The starting design is a 63-residue minibinder that lays its first helix across an ImmA/IrrE family metallo-endopeptidase from Mycobacteriales.

Target: MREHRYHPWRVLRDLPHITLRWSAAVTRGRVDGHTITLHPLLTQAERRSTLAHELVHLERGPAPPHLTGREELLVEEIAARRLVNLNDLADAIVWHDGHAHDEMADDLWVDRAILVARIRALRPDERAYIEQIVAKREGSA

Starting binder: NPNLKVTRAGKFIIDILADAAAKEVRGYDEEEIQAVAEDITKDMTPDQKIYFRMKLDELIARQ

Along that helix, binder Phe12, Ile13, Ile16 and Leu17 cover a largely nonpolar surface that includes target Ile93, Met104 and Ile119. Polar contacts surround it, with the second and third helices reaching target Arg120 and Glu131. Every structure and every effect on binding described here comes from computation, not experiment. Each mutant is made from the best design so far, called the template, and compared with it.

## Position 19

Problem: Is the interaction with the target likely to be reinforced by p.Asp19Glu?

Solution: No, likely left as is, and the template stays. The longer acid gives up a salt bridge with target Arg112 to rest against target His101 and hydrogen-bond to it, apparently an even trade.

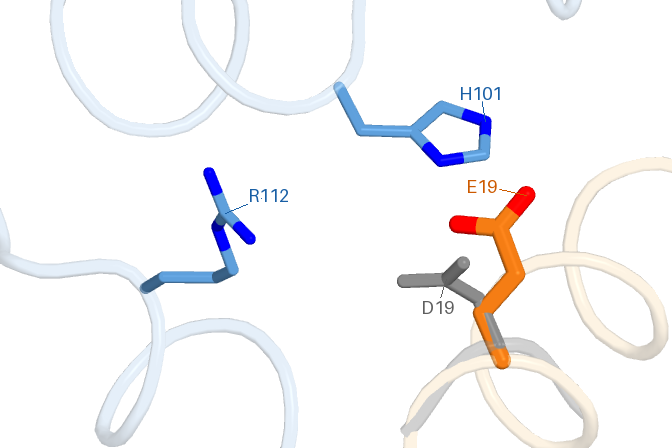
The p.Asp19Glu edit, with the old side chain gray, the new one orange, and target His101 and Arg112 blue. Only one of the repeated predictions is pictured each time, with dashes for its possible hydrogen bonds; the text follows the consensus of the predictions, so the two can differ.

## Position 55

Problem: Does the p.Lys55Val mutant bind more tightly than the template?

Solution: No, it is predicted to bind far less tightly. Binder Lys55, in the third helix, has no steady target contact, yet the mutant cannot be placed reliably on the target. The contacts do not explain this, though valine may unsettle the helix.

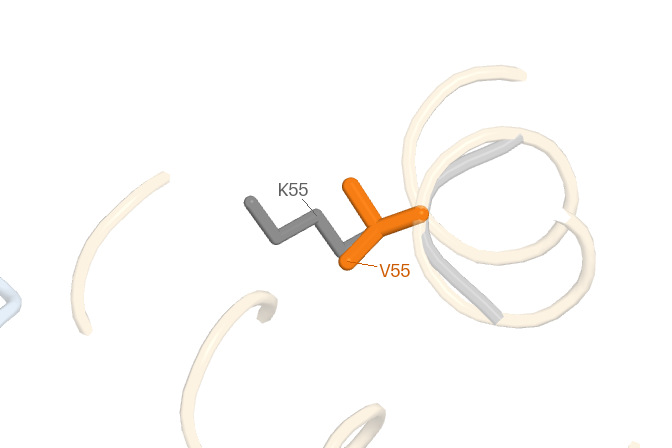
The p.Lys55Val mutant laid onto the template's pose, with no target residue near enough to draw.

## Position 44

Problem: Say we engineer p.Met44Glu into the binder. Gain, loss, or no real change?

Solution: A large predicted loss. The loop methionine only grazes target Arg127, and with glutamate no convincing complex emerges. An acid near arginine looks attractive, but this spot may need a nonpolar side chain.

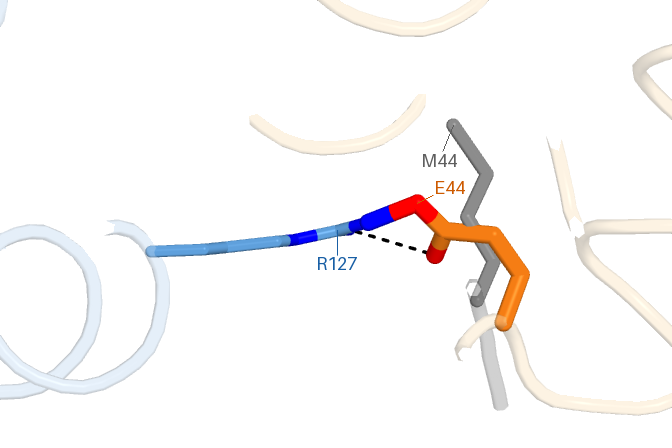
The p.Met44Glu edit beside target Arg127.

## Position 48

Problem: Is p.Gln48Lys likely to strengthen the interaction?

Solution: No, it likely undermines it severely. Binder Gln48 hydrogen-bonds to target Glu131 from the third helix. Lysine could in principle pair with that acid, but the mutant's placement is uncertain, leaving the cause unclear.

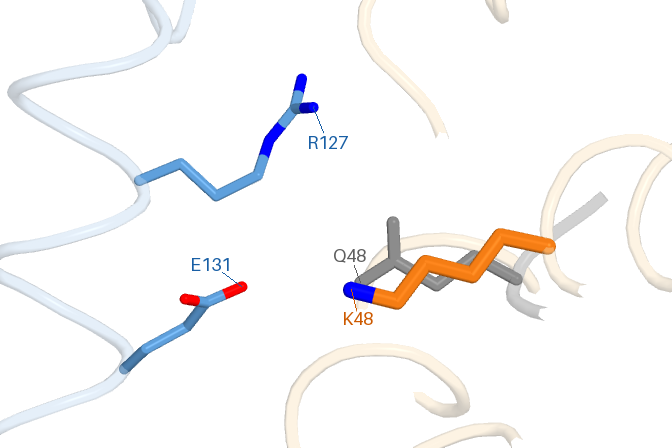
The p.Gln48Lys edit with target Arg127 and Glu131.

## Position 24

Problem: Does the p.Glu24Trp mutant hold the target more tightly than the template does?

Solution: No, about as tightly, by prediction. A first-helix salt bridge to target Arg120 becomes a glancing touch, and binder Ile40 also leaves that arginine. The bridge seems dispensable.

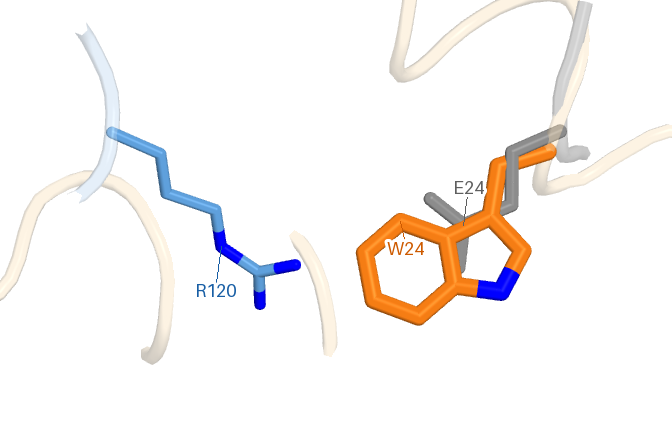
The p.Glu24Trp edit beside target Arg120.

## Position 16

Problem: Suppose we introduce p.Ile16Asn. Gain, loss, or no real change?

Solution: A predicted loss. Asparagine still lies against target His101 and Ile119 and adds a hydrogen bond to the histidine. Nearby contacts shift, however, with binder Ile13 losing target Ile93 and binder Leu17 losing target Ile119. One hydrogen bond probably cannot repay burying a polar amide.

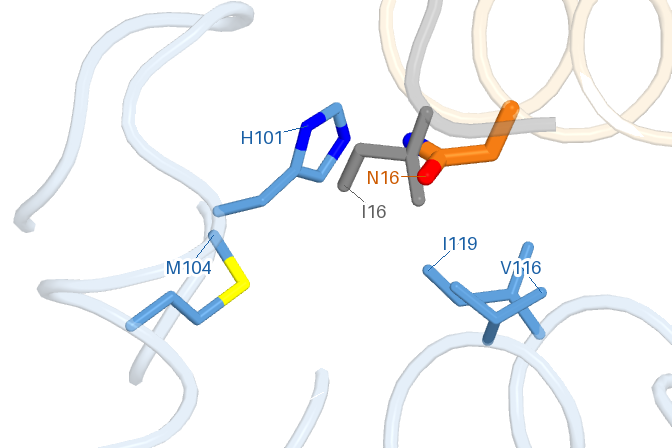
The p.Ile16Asn edit among target His101, Met104, Val116 and Ile119.

## Position 12

Problem: Is the interaction likely to be reinforced by p.Phe12Val?

Solution: Yes, likely reinforced, and this mutant becomes the template. Valine keeps target Ile93 and Gly98 while giving up the ring's contacts with His96, Asp97 and Met104. Binder Ile16 now reaches target Met104, binder Asp19 meets target His101, and binder Arg8 gains a hydrogen bond to the backbone of target Val94. The smaller side chain may let the helix settle closer.

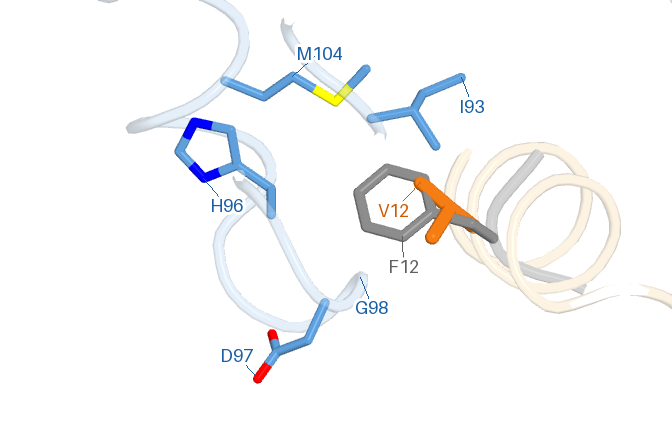
The p.Phe12Val edit with target Ile93, His96, Asp97, Gly98 and Met104.

## Position 8

Problem: Does the p.Arg8Glu mutant bind more tightly than this new template?

Solution: No, it is predicted to bind less tightly. Early in the first helix, arginine forms a salt bridge with target Glu138 and hydrogen-bonds to the target backbone at Ile93, Val94 and His96. Glutamate merely brushes Glu138, plausibly because it has the same charge and no hydrogen-bond donor.

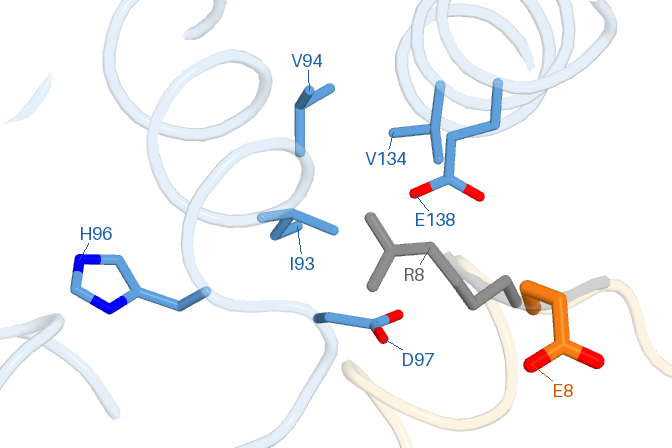
The p.Arg8Glu edit near target Ile93, Val94, His96 and Glu138.

## Position 20

Problem: Say we build in p.Ala20Leu. Gain, loss, or no real change?

Solution: A computed loss. Leucine keeps alanine's contact with target Val116 and extends from the first helix to target Arg120. Meanwhile, binder Asp39 loses its salt bridge to that arginine, and binder Asp19 parts from target His101. The added packing may not cover those costs.

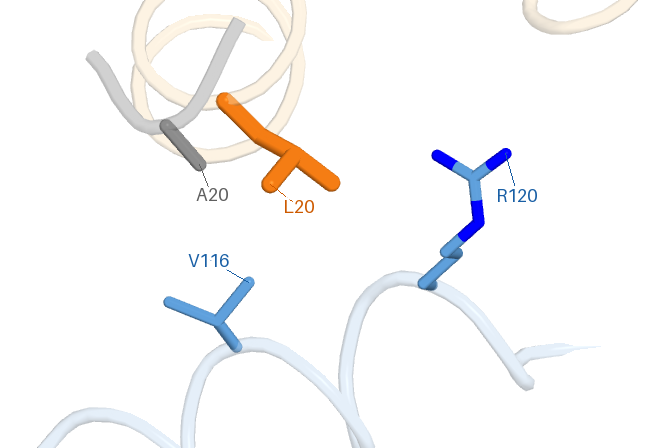
The p.Ala20Leu edit with target Val116 and Arg120.

## Position 16 again

Problem: Is p.Ile16Val likely to reinforce the interaction?

Solution: No, it likely changes little, so isoleucine stays. Valine retains target His101 and Ile119 and swaps Met104 for Val116, while binder Asp15 picks up target Gly98. Set beside asparagine, this suggests that nonpolar character matters more here than exact size.

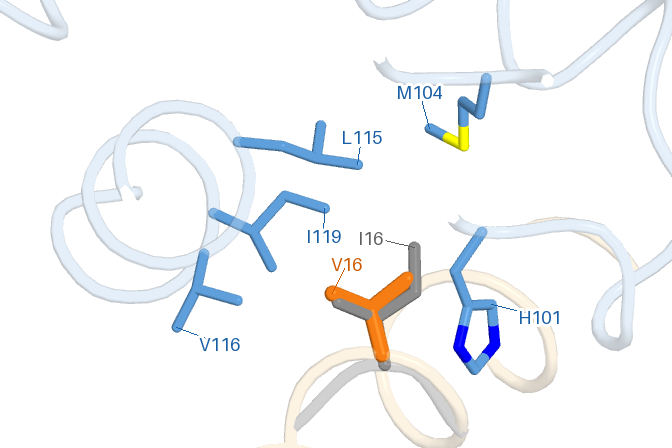
The p.Ile16Val edit among target His101, Met104, Leu115, Val116 and Ile119.

## Position 17

Problem: Does the p.Leu17Glu mutant grip the target more tightly than the template does?

Solution: No, far less tightly, by prediction. Leucine lies against target Ile119 and Arg120, whereas the mutant finds no dependable binding position. Burying a charge against the isoleucine probably costs more than the arginine can offset.

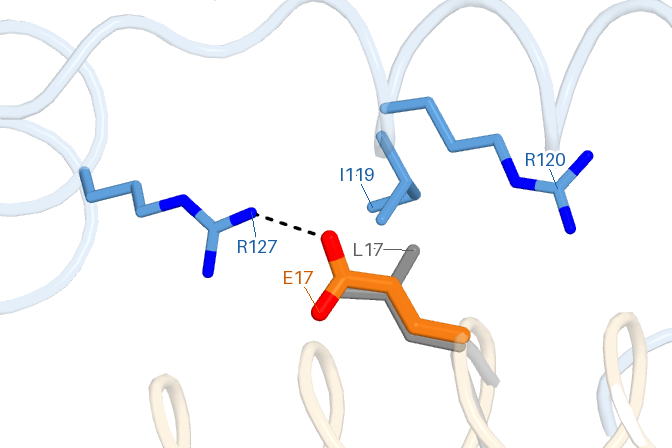
The p.Leu17Glu edit with target Ile119, Arg120 and Arg127.

## Position 8 again

Problem: Suppose the binder carries p.Arg8Tyr. Gain, loss, or no real change?

Solution: No real change is predicted, and arginine stays. Tyrosine forfeits the salt bridge but packs against target Ile93, Val134 and Glu138 and keeps the hydrogen bond to the His96 backbone. Packing seems able to stand in for positive charge.

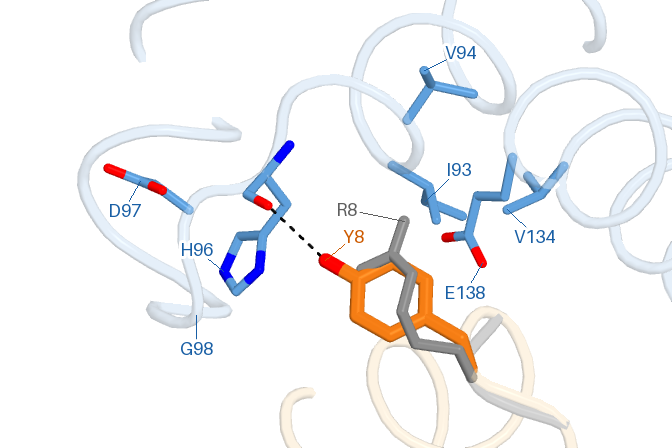
The p.Arg8Tyr edit near target Ile93, His96, Val134 and Glu138.

## Aspartate at position 8

Problem: Is the interaction likely to be strengthened by p.Arg8Asp?

Solution: No, likely undermined. Aspartate loses arginine's hydrogen bonds to the target backbone and sets a negative charge against target Glu138. Both acids fare worse while tyrosine holds level, which points to repulsion and missing donors as the trouble.

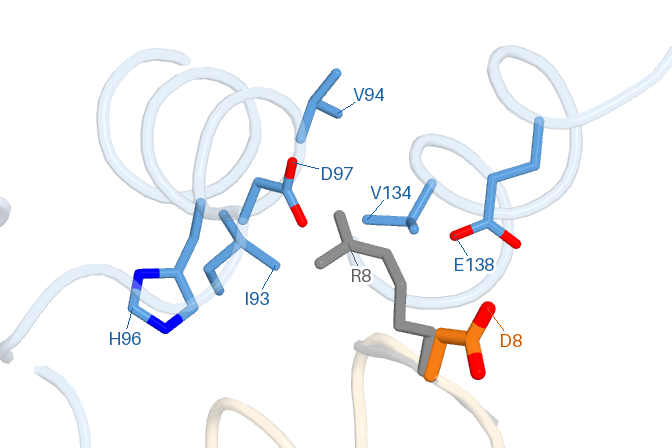
The p.Arg8Asp edit near target Ile93, Val94, His96 and Glu138.

## Position 44 again

Problem: Does the p.Met44Phe mutant bind more tightly than the template?

Solution: Yes, it is predicted to, and the edit is carried forward. In this template methionine already rests against target Arg127, and phenylalanine does likewise. The unchanged partner leaves the gain unexplained, although a flat aromatic ring may suit arginine's charged group better.

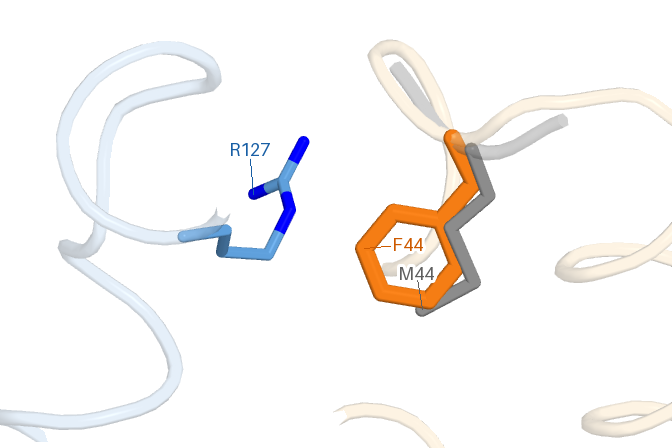
The p.Met44Phe edit beside target Arg127.

## Position 20 again

Problem: Say we engineer in p.Ala20Trp. Gain, loss, or no real change?

Solution: No real change is expected, so alanine stays. Like leucine, tryptophan touches target Val116 and Arg120 at the expense of binder Asp39's salt bridge, and binder Ile40 loses the arginine too. Its broad ring may compensate better than leucine does, though the two templates differ.

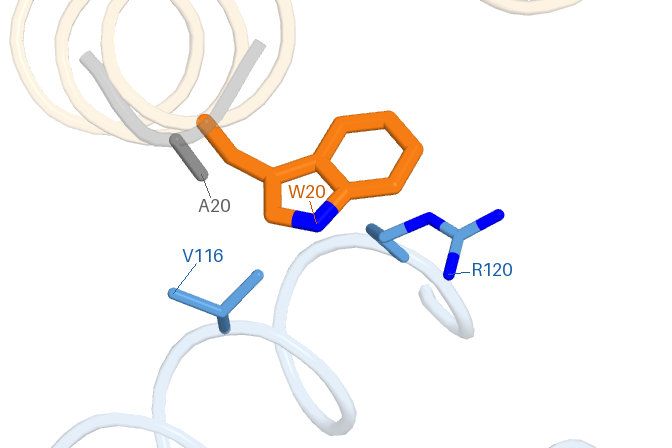
The p.Ala20Trp edit with target Val116 and Arg120.

## Position 13

Problem: Is p.Ile13Met likely to reinforce the interaction?

Solution: Yes, likely so, and the edit joins the template. Isoleucine here contacts target Ile93, Ile119, Leu122 and Arg127. Methionine keeps the first two and exchanges the others for Ile130. Its flexible, unbranched chain may fit this nonpolar patch more comfortably.

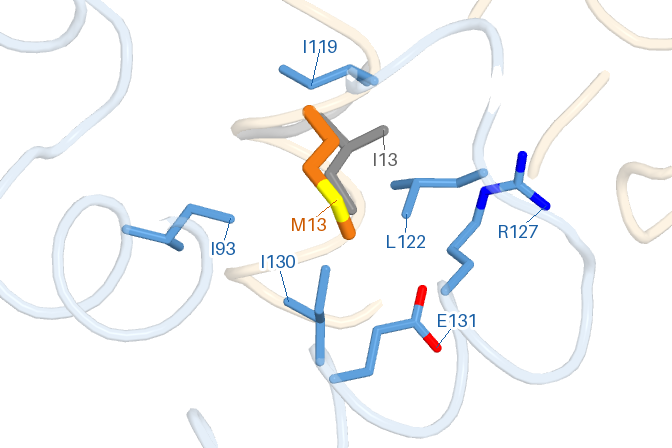
The p.Ile13Met edit among target Ile93, Ile119, Leu122, Arg127 and Ile130.

## Position 7

Problem: Does the p.Thr7Ser mutant bind more tightly than the template?

Solution: No, about as tightly in the prediction, and threonine stays. In the loop before the first helix, threonine leans on target Glu131, which serine only skims. Binder Glu24 regains its salt bridge with target Arg120, and the differences seem minor or offsetting.

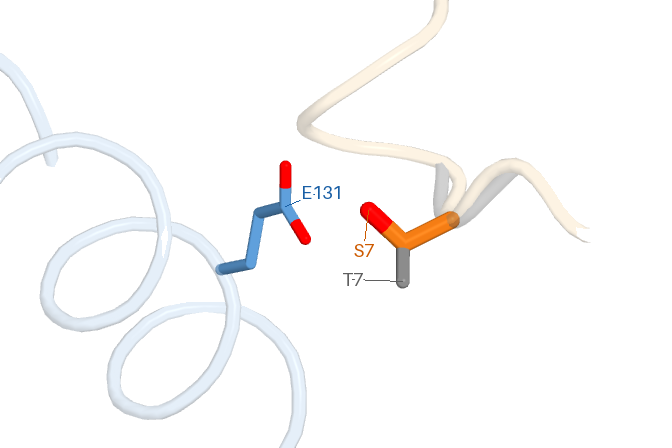
The p.Thr7Ser edit beside target Glu131.

## What the target wants

The best design combines p.Phe12Val, p.Ile13Met and p.Met44Phe. It is predicted to bind far better than the start, with a confidently modelled interface.

Final binder: NPNLKVTRAGKVMIDILADAAAKEVRGYDEEEIQAVAEDITKDFTPDQKIYFRMKLDELIARQ

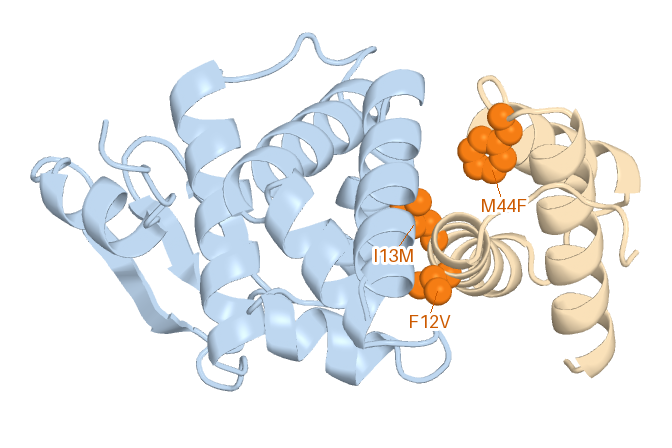
The final complex, with the target pale blue, the binder pale orange, and side chains that differ from the start as orange spheres.

The predictions favor a nonpolar face on the binder's first helix, set against target Ile93, Met104, Ile119 and Ile130. That means compact valine at 12, flexible methionine at 13, isoleucine or valine at 16, and leucine at 17. Alanine suffices at 20, where larger residues cost a neighboring salt bridge without net benefit.

Around that face, they favor a long hydrogen-bond donor, arginine or tyrosine, at binder position 8, phenylalanine at 44 against target Arg127, and glutamine at 48 opposite target Glu131. Binder positions 7, 19 and 24 tolerate the edits tried.

They disfavor acids at binder positions 8, 17 and 44, asparagine at 16, and lysine at 48, so a nearby opposite charge is no guarantee. They also favor keeping binder Lys55 over valine, even though it makes no steady contact with the target.